The starting design is an antibody Fv that sits across a loop and neighboring helices of its target, a DUF5071 domain-containing protein from Bacilli. Every structure and outcome described here is a computed prediction, untested by experiment.

Target sequence: MGIEDLIPKDKFDDSHIDELNTIDKIEVIPILGTLLGWLKDPNWPVAQALFPVLPRFQFELIDHILEIFHSSDDIWKNEILLLMANFDKENIVILAPEIKRIMTNPTSGERLEGTVDYAKTLLDKFAL

Starting design: VH: QVQLQESGPGLVKPSQTLSLTCSFSGFSLSTSDQRYGWIRQPSGKGLEWLAHIFWNDEKMYNPSLKSRLTISKDTSKNQVSLKITSVTAADTAVYFCAHGRYKERRFDYWGQGTLVTVSS VL: DIQMTQSTSSLSASVGDRVTITCRASQSILNRLNWYQQKPGKAVKLLIYYASVLKSGVPSRFSGSGSGTDYTLTISSLQQEDFATYFCQQLLGYPWTFGQGTKLEIK

Predicted structure:
């Protein structure tokens, strides 16, 4: 099975997501950005199945997460902040400057979509 | 000012189809990025999520009931509807409609509920 | 399906009491948990979402906490209007499921 066979074909295709729990992390790295893209709309089975699996890759996700925080998709940022509540503190510390930026210097979209509140909740959880 | 009001038949005989309607006032169903749901509560028991429909007509059903459920909306009547086929006494419950934003996993507004009894 | 258990079906309490209501999930739900208040003949009210975020307009005496499988709703000083049934709901995965409820009764 090639790694591309683990990429969901549509928002209902959650049949192979559990396999991500057992595959060598190095083999998943090339598709992590694509997998995070499914969290843009958290309503569907793929996004829901990925949510508990993705924290396994929390360190490898850091650069992708930074790219998301620099985008204009504030609902995606909100879902990522919720995902990060399930990360280890050491990886949250690496991301903390950007989480604090959301609190202290939010974009208008981050203010409108409540992203500031999700960032605050996350920092409070980790005593940062 | 948004109000949701359920209406239903009150009494339904076993094997019939139960039809429920949720009427909105102070809010238009043509509004983008919305979620409309149905939840029920059998007497003295917990709540059970049945289905929800989005503003663009995409739908999700409780898998255990999916074969008997149909959720729909009629924007011109400002109504959301639920049908349950082949009812039994287990379908006796208070039925609630509820509303929230599409990407938020919560129901911010609920109706007061309507009792439906399935009895011979 | 993810089961939600509220081990206490009813509590008796007095105005001014601190009340704690618990909810346990059959697996970790990653803070995807809401709390609702229900009174007979009234619309259900959302109190708390994402385990700990207080909905706008809900009195600050309500708070939520917990993680993993174990979650708690706390009312710091019970008021007359707080006598109701309280439900938790998980929203990690479909079907979304509720606890059976905890009825808070006047003593």
């Amino acid at each position: 099975m090639g790694i591309e066979d683990l990429i969901p074909k549509d928002k209902f295709d959650d049949s192979h997501i559990d396999e991500l729990n057992t595959i060598d992390k190095i083999e998943v790295i090339p598709i992590l950005g694509t997998l995070l893209g499914w969290l843009k709309d958290p309503n569907w089975p793929v996004a829901q199945a990925l949510f508990p699996v993705l924290p396994r890759f929390q360190f490898e996700l850091i650069d992708h997460i930074l790219e998301i925080f620099h985008s204009s998709d504030d609902i995606w940022k909100n879902e990522i902040l919720l995902l990060m509540a399930n990360f280890d503190k050491e990886n949250i510390v690496i991301l903390a400057p950007e989480i604090k930026r959301i609190m202290t210097n939010p974009t208008s979209g981050e203010r409108l979509e409540g992203t500031v509140d999700y960032a605050k909740t996350l920092l409070d959880k980790f005593a940062l | 000012q948004v109000q949701l009001q359920e209406s239903g038949p009150g009494l339904v005989k076993p094997s019939q189809t139960l039809s429920l309607t949720c009427s909105f006032s102070g809010f238009s169903l043509s509004t983008s990025d919305q979620r409309y749901g149905w939840i029920r509560q059998p007497s003295g028991k917990g709540l059970e999520w049945l289905a929800h429909i989005f503003w663009n007509d995409e739908k999700m059903y409780n898998p255990s009931l999916k074969s008997r459920l149909t959720i729909s909306k009629d924007t011109s009547k400002n109504q959301v509807s639920l049908k349950i086929t082949s009812v039994t006494a287990a379908d006796t419950a208070v039925y609630f409609c509820a509303h929230g934003r599409y990407k938020e996993r919560r129901f911010d507004y609920w109706g007061q509920g309507t009792l439906v009894t399935v009895s011979s | 399906d993810i089961q939600m258990t509220q081990s206490t079906s009813s509590l008796s309490a007095s105005v001014g009491d601190r009340v704690t209501i618990t909810c346990r999930a059959s697996q970790s739900i990653l803070n995807r948990l809401n709390w609702y208040q229900q009174k007979p003949g009234k619309a259900v009210k959302l109190l708390i979402y994402y385990a700990s975020v207080l909905k706008s307009g809900v009195p600050s005496r309500f708070s939520g906490s917990g993680s993993g499988t174990d979650y708690t709703l706390t009312i710091s000083s019970l008021q007359q209007e707080d006598f109701a049934t309280y439900f938790c709901q998980q929203l990690l995965g479909y079907p979304w499921t509720f606890g059976q409820g905890t009825k808070l009764e006047i003593k």

Residues are numbered sequentially along each chain, not by an antibody scheme. The heavy chain gathers around the target loop from Asp41 to Trp44, while heavy Glu58, Arg101 and Arg105 form salt bridges with target Lys11, Glu113 and Glu79, respectively. The light chain lies mainly against the helices, meeting target Gln48, Phe51, Pro52, Glu79, Leu82 and Asn86. This is the first working design, and each candidate is built on and compared with the working design of the moment.

The first candidate has tyrosine in place of heavy Arg35, in CDR-H1, and is predicted to be severely damaging. The arginine hydrogen-bonds to target Asn43. With tyrosine the complex cannot be modelled reliably, so there are no new contacts to inspect. A rigid ring may be unable to stand in for the flexible hydrogen-bond donor. Arginine stays.

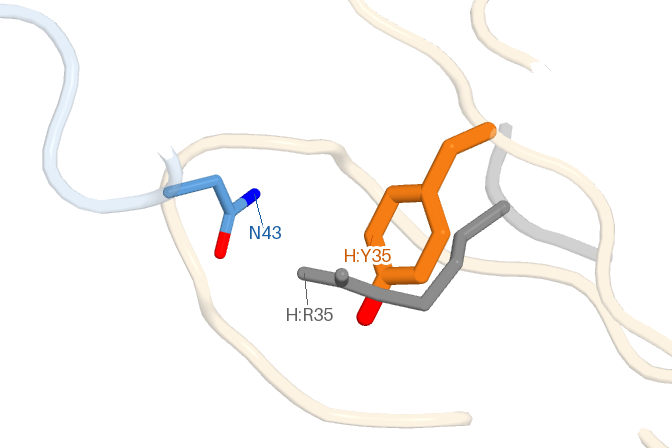
Tyrosine (new, orange) in place of heavy Arg35 (old, gray), with target Asn43 in blue. Here and below, any dashes link polar atoms that lie close in one sampled model; the text goes by what most predictions agree on, which may be fewer bonds.

Next come tyrosine in place of heavy Lys103, in CDR-H3, and leucine in place of light Asn31, in CDR-L1. The pair is predicted to improve binding. The tyrosine gives up lysine's hydrogen bond to the backbone of target Lys40 but still rests against target Asp41, Pro42 and Ile75, a partly nonpolar patch that may suit a ring. Light position 31 only grazes target Ala85 and Lys125, before and after. Neither swap can be credited alone, and both enter the working design.

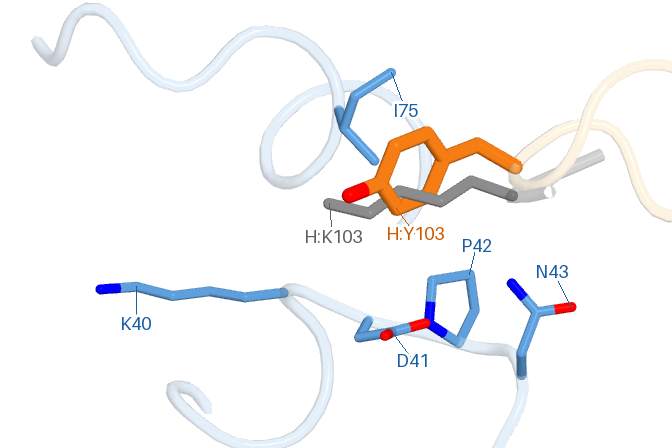
Tyrosine in place of heavy Lys103, with target Lys40, Asp41, Pro42, Asn43 and Ile75.

Methionine in place of heavy Phe54, in CDR-H2, together with tryptophan in place of light Tyr49, in the framework, is strongly disfavored by the calculation. The phenylalanine lies against target Asn43 and Trp44, whereas the tyrosine just brushes target Tyr118. No trustworthy arrangement of the new complex emerges. Losing one ring, enlarging the other, or both could be responsible, and neither swap is kept.

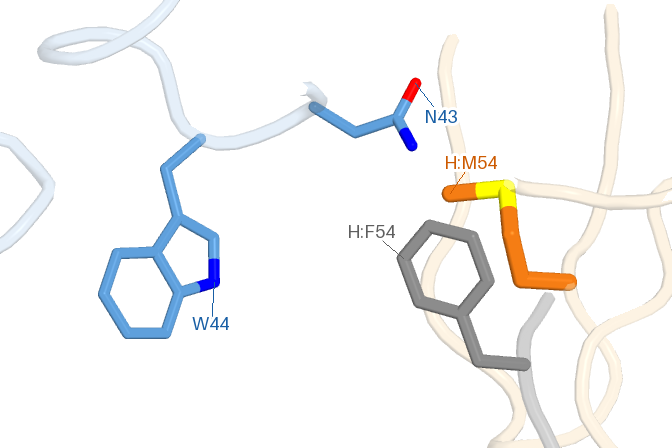
Methionine in place of heavy Phe54, beside target Asn43 and Trp44.

With phenylalanine in place of light Leu30, in CDR-L1, the candidate is superior by the score. Both side chains meet target Phe51, Pro52 and Asn86, and the new residue also hydrogen-bonds to that asparagine through its own backbone. A broad aromatic face plausibly fits the target's phenylalanine and proline rings better than leucine does. The swap is carried forward.

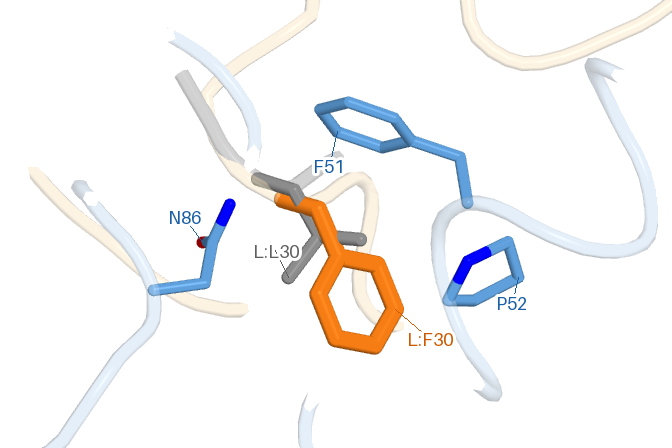
Phenylalanine in place of light Leu30, among target Phe51, Pro52 and Asn86.

Lysine in place of light Gly93, in CDR-L3, is predicted to be advantageous. Either residue makes only glancing contact with target Gln48, and elsewhere heavy Tyr103 loses its packing against target Asp41. The contacts do not explain the gain. The lysine joins the working design.

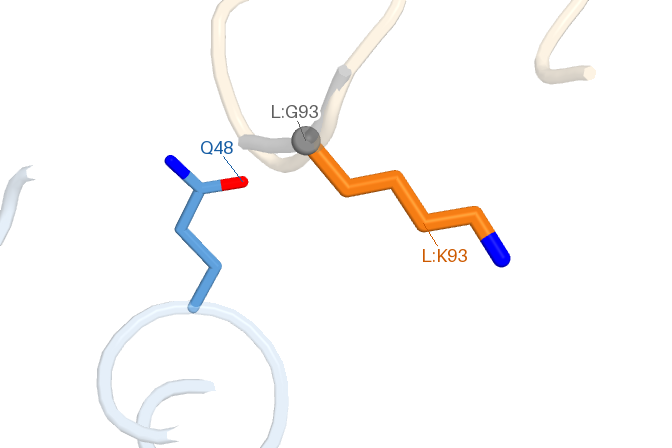
Lysine in place of light Gly93, near target Gln48.

Isoleucine in place of light Val53, in CDR-L2, is predicted to be tolerated, with no real change. Valine scarcely reaches target Thr121, while the larger isoleucine settles against both that residue and target Tyr118. The added contact apparently counts for little, and valine remains.

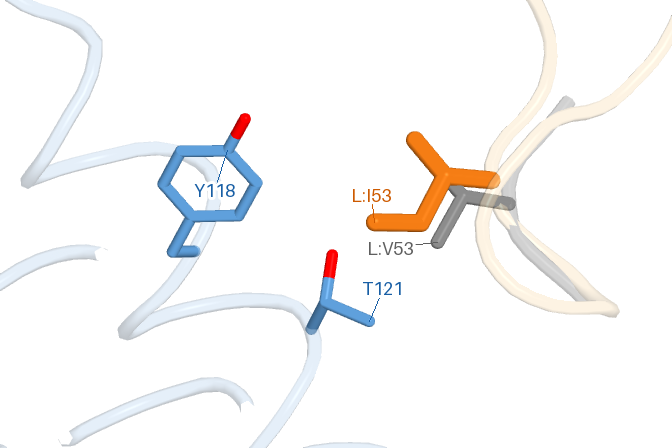
Isoleucine in place of light Val53, with target Tyr118 and Thr121.

A candidate carrying asparagine in place of heavy Phe54 is predicted to impair binding. Where the ring lies against target Asn43 and Trp44, asparagine finds no lasting contact. Target Trp44 also loses its packing with heavy Glu58 and Met60 and its hydrogen bond with heavy Tyr102. This suggests that the phenylalanine organizes a whole cluster around the tryptophan. The swap is dropped.

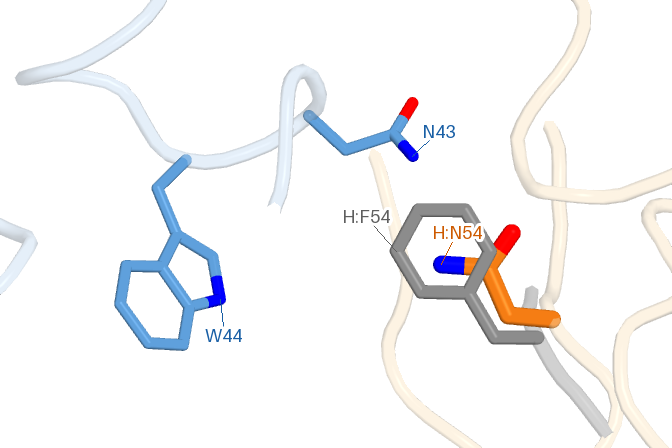
Asparagine in place of heavy Phe54, with target Asn43 and Trp44.

Valine in place of heavy Phe54 comes paired with aspartate in place of heavy Glu104, in CDR-H3, and the result is inferior by the score. Valine has no stable hold on the target, and heavy Glu58, Met60 and Tyr102 lose the same contacts with target Trp44. Either acid at heavy position 104 only skims target Tyr118. Light Tyr49 and Val53 gain packing against target Tyr118 and Thr121, respectively, without making up the deficit. The swaps are not separated, but the resemblance to the asparagine candidate suggests that a small nonpolar side chain cannot replace the ring either. Both are set aside.

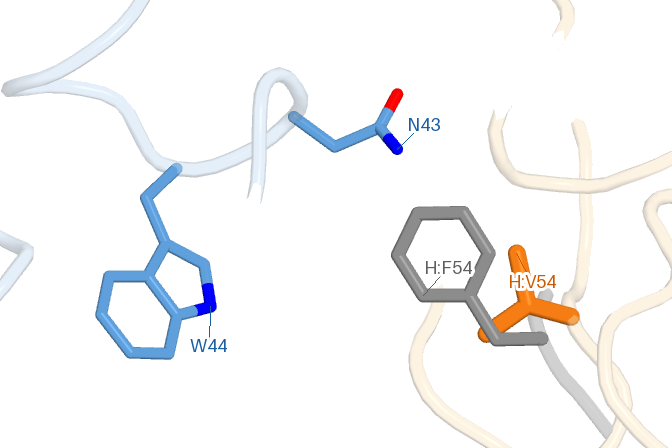
Valine in place of heavy Phe54, next to target Asn43 and Trp44.

Leucine in place of heavy Arg105, in CDR-H3, is favored by the calculation. In the working design the arginine no longer shows its initial salt bridge; it touches target Pro42 and Gln48 and hydrogen-bonds to the proline's backbone. Leucine keeps only the packing against the proline, but heavy Tyr103 regains target Asp41 and light Tyr94 now presses against target Asn43. A compact nonpolar side chain may be cheaper to bury and let its neighbors close around the loop. Leucine is adopted.

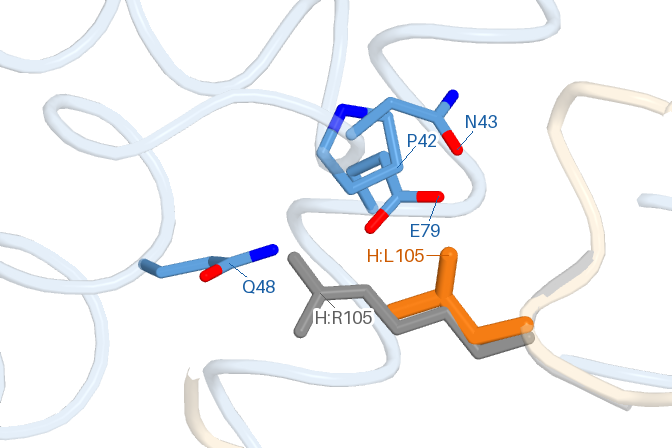
Leucine in place of heavy Arg105, with target Pro42, Asn43, Gln48 and Glu79.

With aspartate in place of heavy Glu58, in CDR-H2, the score is essentially level. The shorter acid preserves both the salt bridge to target Lys11 and the contact with target Trp44, so either length seems to serve. The working design keeps glutamate.

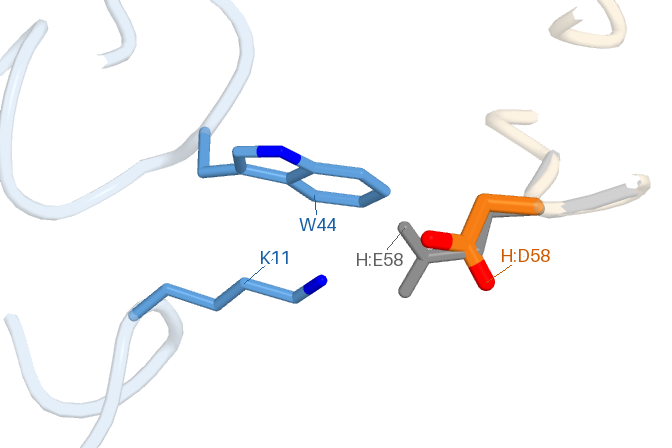
Aspartate in place of heavy Glu58, with target Lys11 and Trp44.

Glutamine in place of light Leu92, in CDR-L3, is predicted to be damaging. It trades leucine's nonpolar contact with target Pro52 for a hydrogen bond to the backbone of target Gln48. Light Tyr49 gains contact with target Tyr118, but the backbones of light Phe30 and Tyr94 lose their hydrogen bonds to target Asn86 and Gln48, respectively. Leucine probably helps seat the surrounding light-chain loops, and it is retained.

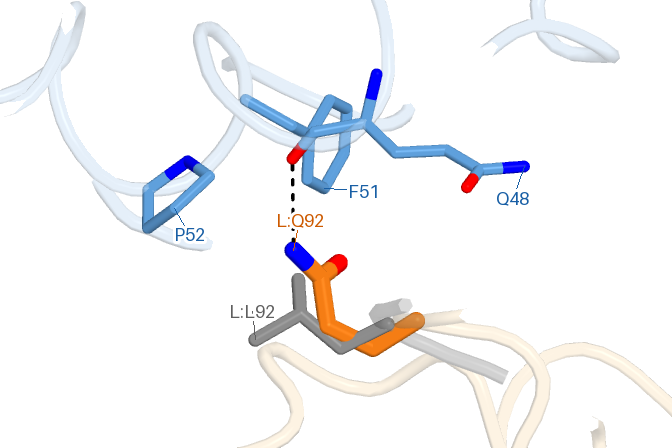
Glutamine in place of light Leu92, near target Gln48, Phe51 and Pro52.

Lysine in place of heavy Tyr102, in CDR-H3, comes out about neutral in the calculation. Tyrosine hydrogen-bonds to target Asp41 and Trp44 and leans on target Asp41 and Asn43. Lysine replaces these contacts with a salt bridge to the aspartate, while its backbone keeps the hydrogen bond to target Asn43. The charge pairing may roughly repay the loss of the ring. Tyrosine stays.

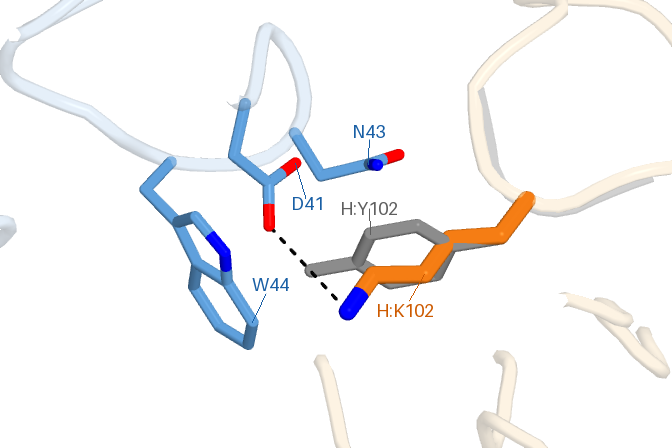
Lysine in place of heavy Tyr102, with target Asp41, Asn43 and Trp44.

Tryptophan in place of light Val53 is neither superior nor inferior by the score. Like isoleucine, it turns a marginal touch on target Thr121 into packing against target Tyr118 and Thr121. Meanwhile light Tyr50 loses its contact with target Phe51 and its hydrogen bond to the backbone of target Leu82. Extra bulk here again brings no net gain, and the working design is unchanged.

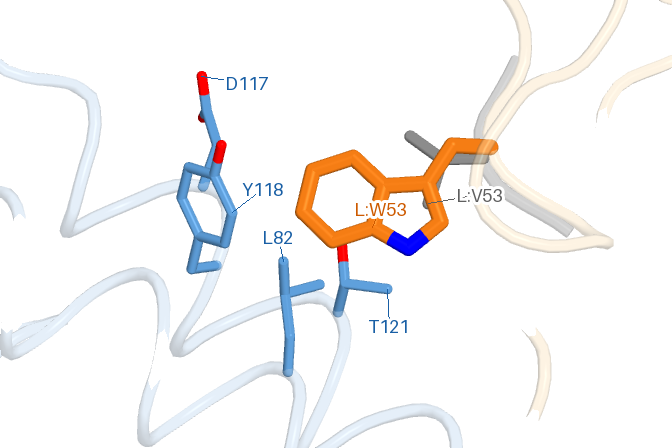
Tryptophan in place of light Val53, with target Leu82, Asp117, Tyr118 and Thr121.

Tyrosine in place of heavy Leu105 is predicted to impair binding. Both residues rest on target Pro42, but with tyrosine, packing is lost between heavy Tyr103 and target Asp41, light Tyr94 and target Asn43, and light Tyr50 and target Phe51. The contacts that arrived with leucine thus disappear, which suggests that tyrosine, like arginine, is too large for its neighbors to settle. Leucine is kept.

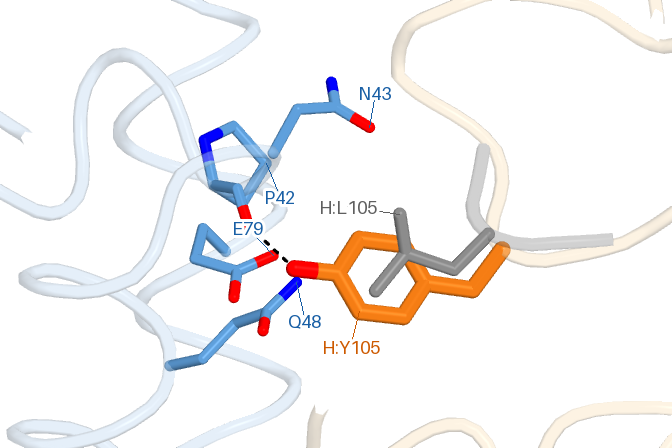
Tyrosine in place of heavy Leu105, with target Pro42, Asn43, Gln48 and Glu79.

The best design overall carries heavy Tyr103 and Leu105 with light Phe30, Leu31 and Lys93. It is far superior to the start by the score, and its interface is modelled with confidence.

Final design: VH: QVQLQESGPGLVKPSQTLSLTCSFSGFSLSTSDQRYGWIRQPSGKGLEWLAHIFWNDEKMYNPSLKSRLTISKDTSKNQVSLKITSVTAADTAVYFCAHGRYYELRFDYWGQGTLVTVSS VL: DIQMTQSTSSLSASVGDRVTITCRASQSIFLRLNWYQQKPGKAVKLLIYYASVLKSGVPSRFSGSGSGTDYTLTISSLQQEDFATYFCQQLLKYPWTFGQGTKLEIK

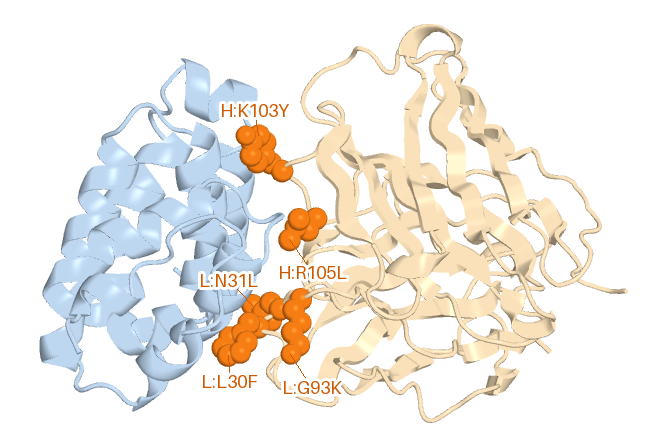
The whole final complex, with the target pale blue, the binder pale orange and the side chains that differ from the start as orange spheres.

The predictions favor a binder that closely encloses the target loop from Asp41 to Trp44. That means an aromatic ring at heavy position 54 against target Trp44, supported by heavy Met60, an arginine at heavy 35 for target Asn43, and a compact nonpolar leucine at heavy 105 on target Pro42. Either acid at heavy 58 can pair with target Lys11, and tyrosine or lysine at heavy 102 can engage target Asp41. Heavy Tyr103 and light Leu31, which ends up against target Ala85, are supported only as a pair.

On the helices, the predictions favor nonpolar cover for target Phe51 and Pro52, with phenylalanine at light 30 and leucine at light 92. Light Tyr50 and Tyr94 add packing and hydrogen bonds, while light Arg32 and heavy Arg101 supply salt bridges, though none of these is varied. Lysine is preferred to glycine at light 93 for no evident structural reason, and enlarging light 53 brings no benefit. The changes to avoid are a small or polar residue at heavy 54, tyrosine at heavy 35, a long or bulky side chain at heavy 105, and glutamine at light 92, where a new hydrogen bond comes at the expense of the packing and bonds around it.